The binder covers a largely hydrophobic surface of an alpha/beta hydrolase from Lactobacillus kefiranofaciens, made up of helix faces, a beta strand and adjoining loops. All structures and binding effects described here come from computation rather than measurement.

Target sequence: LYANAYDSTGARYVKNAIDLVRNKYHYSKINIVAHSMGNLEVASYIKLNAGKKNFPQIDHLVAMAGHYDGIIGMNDKRHQLKIDKKTGKPSIMRPEYRNLLSLRKIFPKNTKVLNIYGNLEDGTNSDGDVSNASAQSLKYLINGRAKSYRQLMIRGKGGQHSKLYNNAQVNRALVNFLWK

Starting design, a 68-residue minibinder: MEELLAAMKVGKSVIDIFAFIVDSKFKTKIDIYLPYKTEDGDDVLVKITLEYEKDEDGDESLKITESN

This is the structural model for those sequences.
């Protein structure tokens, strides 16, 4: 798998897209919503650019189905990854996760974070592709730095990996988080 | 999605919705939604889609689509 999310390529694309729009429309604050691998690209974007002169204020960050530390059937197995419930620290730190650890020192203090992930309620504690532990490991990367950090588990069939971004509960949570 | 789009039109910050297809290998798609008020006072939502691709040889391309 050579997804743009596992090196700096995706971070460059996210930066380029944001910069192109901001240069034309002059917005200083943005909200970001990402799904699946997009979460790794956004995390890398933040890792490489936070604190630099032209980095925008990310007011709200929503992660949906973020596989920060593995994907079941690729580099993770069902029930393999554990997390410390207090800190979110994962029991295994895969290369893609280790590349993000510097976020613990630089994650923007003025960003509000909502971490959305699914649980199919089929005994796997996953959305079918992403273990709850892999998604929950974002907490450790944030390291208490964010302005706020909340988690939302979407249970049942509507919590399946690809159904999250067309889920009514998710849509209501996004509206409340982003604009209320 | 309709609820999200309606909320965006009221002049909120730029919202990026990233949808990536893992099976598509080397593609990154970024949707940026921009609320805009016309000279006539109408609220519209401009959507800019940036599709980035890096092929197996390392060649990169970008396709930009704008709609409203």
């Amino acid at each position: 798998l050579y997804a743009n999310a596992y090196d700096s390529t995706g971070a460059r694309y996210v930066k380029n897209a944001i910069d192109l729009v901001r240069n034309k429309y002059h917005y200083s604050k943005i909200n970001i919503v990402a799904h699946s691998m997009g979460n790794l690209e956004v995390a890398s974007y933040i890792k490489l650019n936070a604190g630099k002169k032209n980095f925008p204020q990310i007011d709200h960050l929503v992660a949906m189905a973020g596989h920060y530390d593995g994907i079941i059937g690729m580099n993770d197995k069902r029930h393999q990854l554990k997390i410390d419930k207090k800190t979110g620290k994962p029991s295994i730190m895969r290369p893609e996760y280790r590349n993000l650890l510097s976020l613990r020192k630089i994650f923007p203090k003025n960003t509000k974070v909502l971490n959305i992930y699914g649980n199919l309620e089929d005994g796997t504690n996953s959305d079918g592709d992403v273990s709850n532990a892999s998604a929950q490991s974002l907490k450790y990367l944030i390291n208490g730095r964010a302005k706020s950090y909340r988690q939302l588990m979407i249970r049942g069939k509507g919590g399946q990996h690809s159904k999250l971004y067309n889920n009514a509960q998710v849509n209501r949570a996004l509206v409340n988080f982003l604009w209320k | 999605m309709e609820e999200l789009l309606a909320a965006m039109k009221v002049g909120k910050s730029v919202i990026d919705i990233f949808a990536f297809i893992v099976d598509s290998k080397f593609k990154t798609k970024i949707d940026i939604y921009l609320p805009y008020k016309t000279e006539d006072g109408d609220d519209v939502l401009v959507k800019i889609t940036l599709e980035y691709e890096k092929d197996e040889d390392g060649d990169e391309s970008l396709k930009i689509t704008e709609s409203n």

Substitutions always refer to the binder. Each variant is built on the running best and replaces it only if predicted to bind better.

## Variant 1

S13P with F20R is predicted to improve binding and becomes the running best. In a binder loop, S13 only grazes the target, whereas proline rests against target V21 and Y27 and forms a backbone hydrogen bond with target N31. Its rigid, nonpolar ring may steady the approach to the first strand. Position 20 remains marginal to target M37, so proline is the likelier contributor, though it is not tested alone.

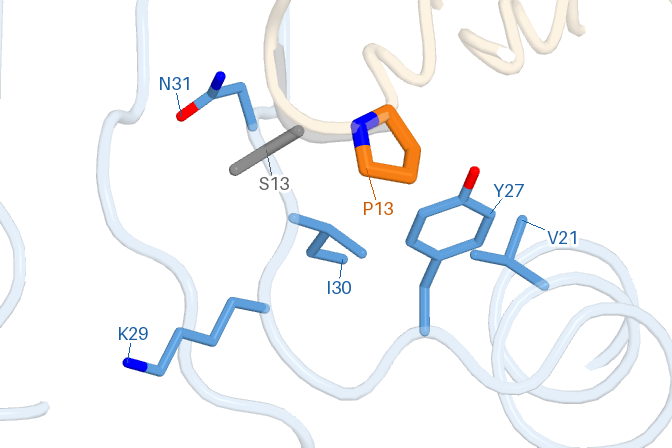
S13P beside target V21, Y27 and N31, with the old side chain gray, the new one orange and target residues blue. Here and below, any dashes link polar atoms that lie close in one sampled model; the text follows the consensus of the predictions, so the two can differ.

## Variant 2

I30Y with Y52M is expected to reduce affinity sharply. On the second strand, Y30 gains a hydrogen bond to target E41 but gives up isoleucine's contact with target A17. On the third, M52 still meets target Y13 but loses tyrosine's hydrogen bond to target N16. Either change could spoil the fit against this helix.

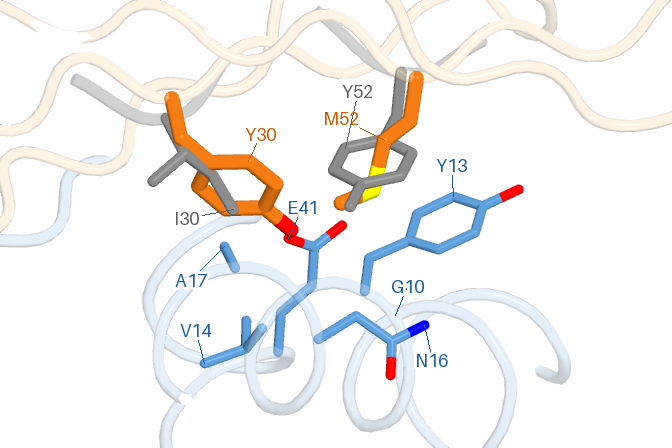
I30Y and Y52M near target Y13, N16, A17 and E41.

## Variant 3

A19V with S24A is predicted to impair binding. The first-strand backbone at position 19 now bonds to target V33 and H35 instead of M37, suggesting that the bulkier valine shifts the strand pairing. Loop residue 24 loses only a faint contact with target L1.

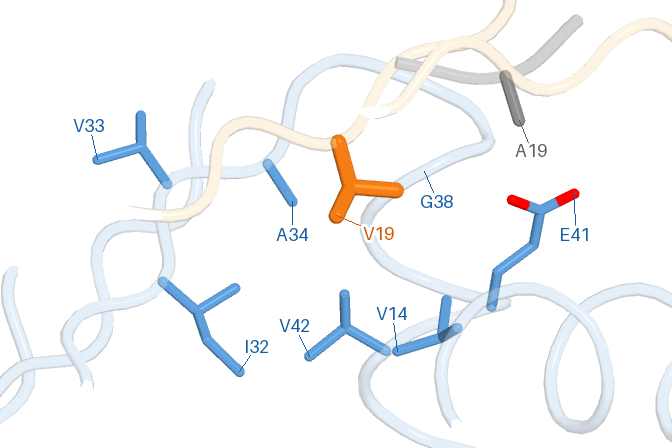
A19V near target V33, G38 and V42, with the old binder laid onto the new pose.

## Variant 4

Together, M1H, V14H and I15M are expected to reduce affinity greatly. On the first strand, the more polar H14 loses valine's contact with target W179, while M15 leaves target I18 and V21 and drops the backbone bond to target V33. The binder shifts, plausibly because this strand is less well anchored. Position 1 has little contact to lose.

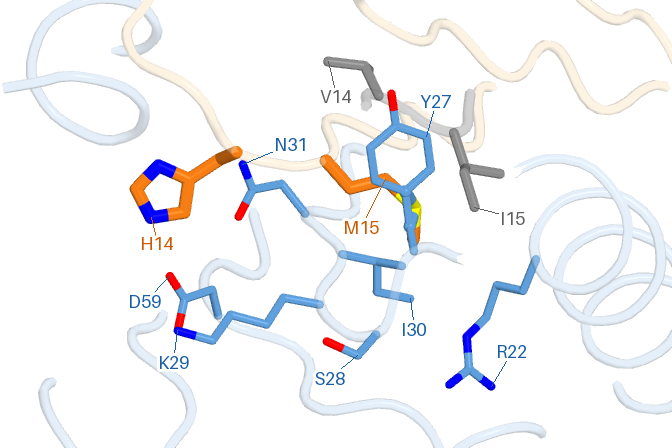
I15M and V14H near target R22, Y27 and N31, with the old binder laid onto the new pose.

## Variant 5

D31N with E60Y is predicted to impair binding severely. Position 31 has no lasting target contact in either form. On the fourth strand, Y60 lies against target T9 and Y13 but loses glutamate's salt bridge to target R12 and hydrogen bond to Y13, the likelier source of the penalty.

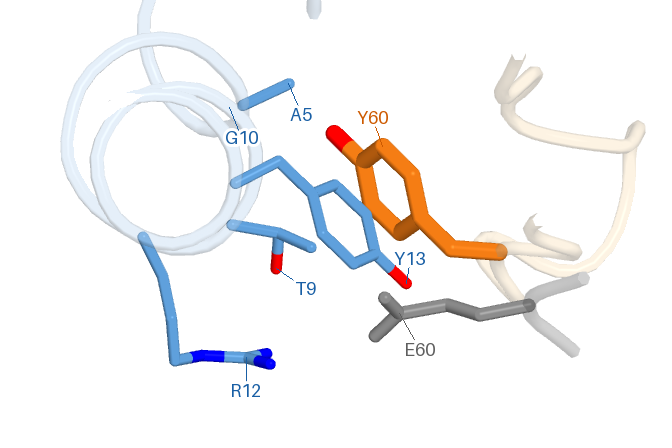
E60Y near target T9, R12 and Y13.

## Variant 6

F18I with E53N leaves predicted affinity about the same. First-strand residue 18 trades contacts with target H35 and S36 for one with target Y165, so an aromatic ring seems dispensable here. Position 53 stays at the fringe of target Y13.

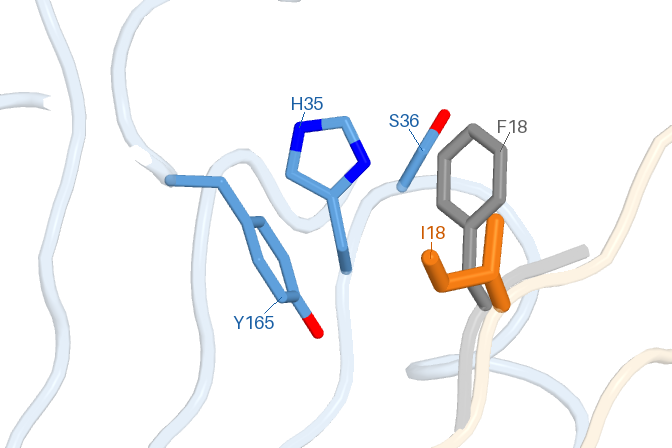
F18I near target H35, S36 and Y165.

## Variant 7

A large drop in affinity is expected from A7E with P13S. Restoring serine removes the contact with target V21 and the backbone bond to target N31, and the binder moves. In the binder's helix, E7 loses a backbone hydrogen bond to target W179 and puts a charge beside nonpolar target V175. Both may contribute.

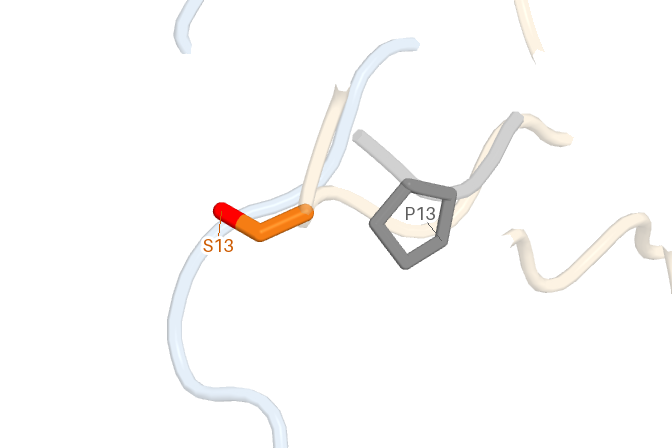
P13S, with the old binder laid onto the new pose and no target residue close enough to draw.

## Variant 8

P13S, D16F and P35K are together predicted to impair binding greatly. S13 again makes only glancing contacts, and K35, on the second strand, loses the backbone bond to target Y27. In the shifted pose, F16 takes over contacts previously made by binder I15, including backbone bonds to target N31 and V33. This suggests that the strand slips without proline.

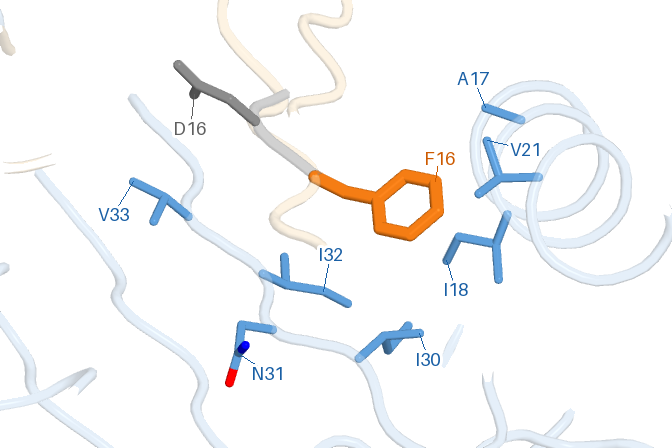
D16F near target I18, V21, N31 and V33.

## Variant 9

P13Y with V14E is expected to reduce affinity drastically, and no reliable pose emerges. New contacts therefore cannot be assigned. Losing proline's fit against target V21 and Y27, or charging the residue that meets target W179, could be responsible.

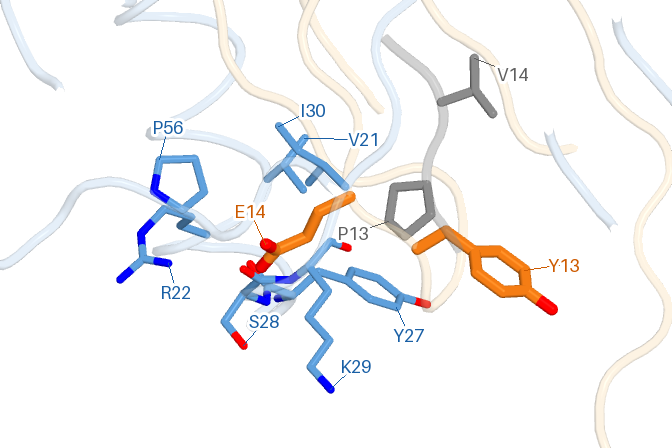
P13Y and V14E near target V21, Y27 and K29, with the variant laid onto the earlier design's pose.

## Variant 10

Predicted binding is essentially unchanged by M8L, T28L and P35K. Loop residue 8 loses target W179, and second-strand residue 28 exchanges target Y13 and E41 for G10. K35 keeps the backbone bond to target Y27. New contacts from binder P13 and I15 to target I30 may offset the losses.

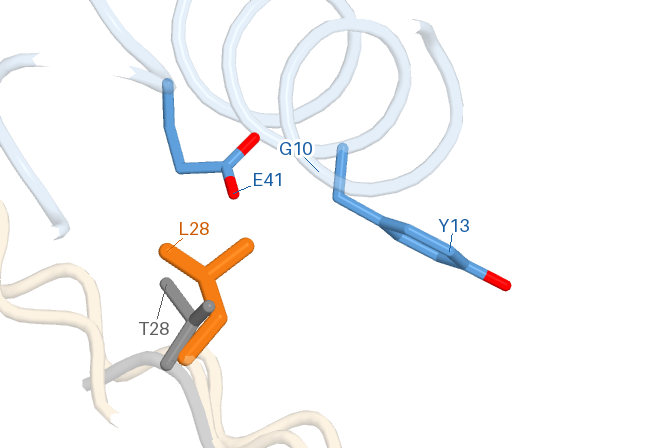
T28L near target G10, Y13 and E41.

## Variant 11

D16F, V22K and L34V are expected to enhance affinity, and this variant becomes the running best. With P13 present, F16 settles against target V33, a nonpolar neighbor that aspartate hardly reaches. On the second strand, the smaller V34 keeps target Y25 and Y27 but releases V21. Position 22 stays off the interface. F16 offers a plausible explanation, but its effect is not isolated.

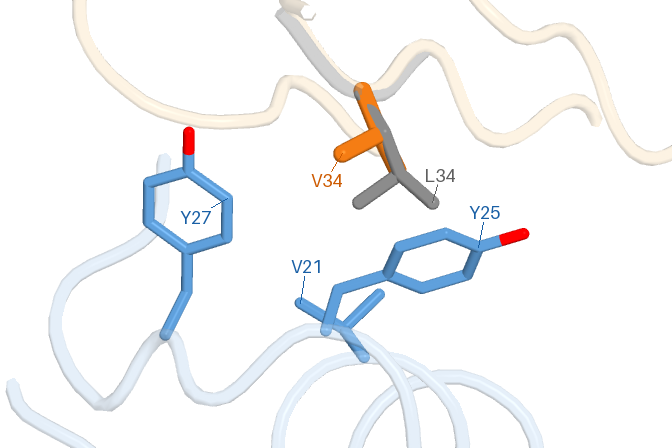
L34V near target V21, Y25 and Y27.

## Variant 12

E60Q with E66H is predicted to leave binding about level. These fourth-strand substitutions remove salt bridges to target R12 and K24, respectively, but Q60 hydrogen-bonds to target R12 and Y13. Set beside E60Y, this suggests that hydrogen bonding matters more than charge at position 60.

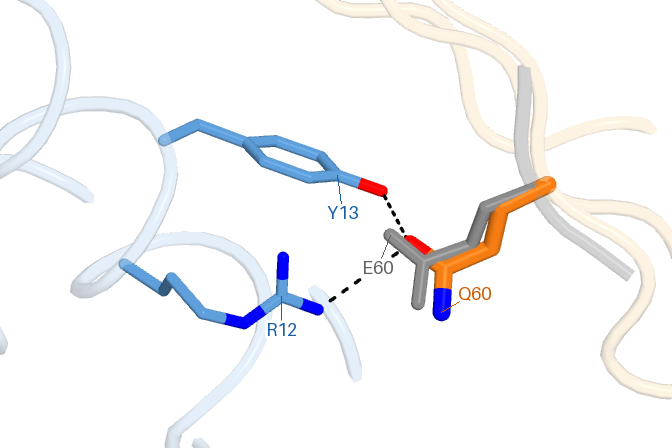
E60Q beside target R12 and Y13.

## Variant 13

F16D with P35K is expected to reduce affinity substantially. D16 abandons target V33 for a hydrogen bond to target Y165, while K35 keeps the backbone bond to target Y27 but no longer rests against it. Backbone bonds from binder A7 and V10 to target W179 also disappear. Because P35K appears in the neutral variant 10, losing phenylalanine is the stronger suspect.

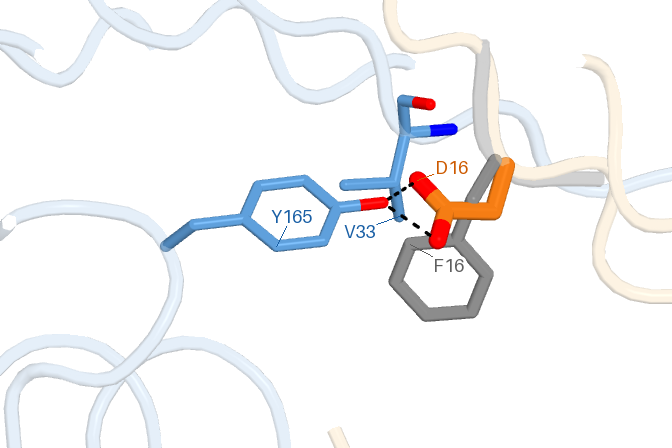
F16D near target V33 and Y165.

## Variant 14

Binding is predicted to be much impaired by P35V with I48M. V35 loses hold of target Y27, and third-strand M48 moves from target Y25 toward A17 while keeping L20. The pose shifts, perhaps because the grip on both tyrosines loosens at once.

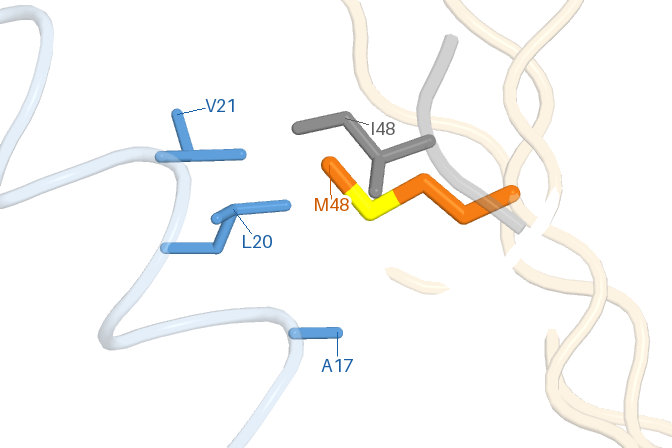
I48M near target A17, L20 and V21, with the old binder laid onto the new pose.

## Variant 15

I15L, I32M and I48W are expected to have little net effect on affinity. L15 preserves isoleucine's contacts and backbone bonds. Second-strand M32 extends to target L20 and V21, and W48 adds contact with target K24 and a hydrogen bond to target Y25. This patch seems to accept larger hydrophobic residues without rewarding them, although the salt bridge from binder E66 to target K24 is also lost.

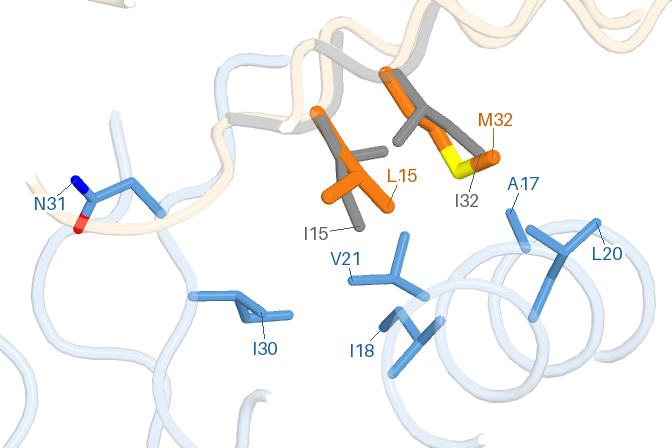
I15L and I32M near target A17, I18, L20 and V21.

## Variant 16

F18W, I30N and P35A are predicted to impair binding heavily. W18 reaches target V33, A34 and M64 but leaves Y165. Polar N30 gives up the packing against target Y13 and A17, and A35 loses target Y27. As in variant 2, replacing binder I30 accompanies a large loss, suggesting that an aliphatic residue suits this helix face.

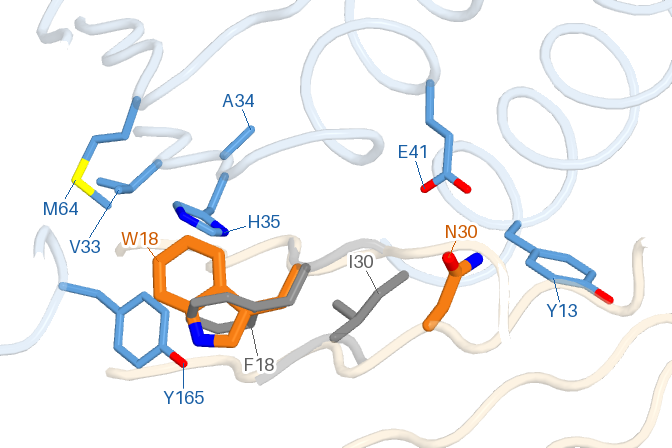
F18W and I30N near target Y13, V33, H35 and E41.

## Variant 17

T28V with P35K is expected to enhance affinity and becomes the running best. Valine, similar to threonine in shape but nonpolar, keeps target Y13 while losing the hydrogen bond to target E41. K35 only brushes target Y27. These local losses do not explain the gain, though binder L4 adds contact with target L178 and a backbone bond to target W179.

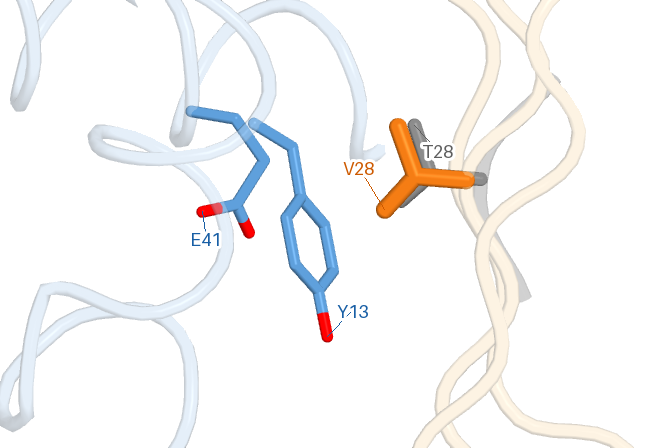
T28V near target Y13 and E41.

## What the target wants from a binder

Variant 17 is the best design overall, carrying S13P, D16F, F20R, V22K, T28V, L34V and P35K. It is predicted to bind far better than the starting design, with a confidently modelled interface.

Final sequence: MEELLAAMKVGKPVIFIFARIKDSKFKVKIDIYVKYKTEDGDDVLVKITLEYEKDEDGDESLKITESN

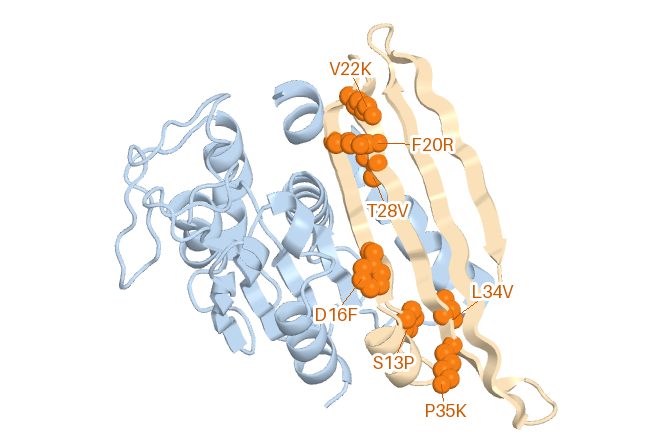
The final complex, with the target pale blue, the binder pale orange and side chains that differ from the start as orange spheres.

The predictions favor a first strand whose backbone pairs with target N31, V33 and H35 through binder positions 13, 15 and 17. They favor proline at 13, valine at 14 against target W179, isoleucine or leucine at 15, phenylalanine at 16 against target V33, and alanine at 19. Binder L4, A7 and M8 add nonpolar cover around target W179.

Along the target helix bearing Y13, A17 and V21, the preferred binder residues are hydrophobic: valine at 28, isoleucine at 30 and 32, and tyrosine at 52, which also hydrogen-bonds to target N16. Binder V34 and I48 meet target Y25, and position 60 suits glutamate or glutamine beside target R12. Lysine at 35 is tolerated in some combinations, with no independent benefit shown.

The predictions argue against replacing binder P13, placing polar residues at 14 or 30, returning aspartate to 16, or putting tyrosine at 60. Because every variant combines substitutions, these preferences remain inferences.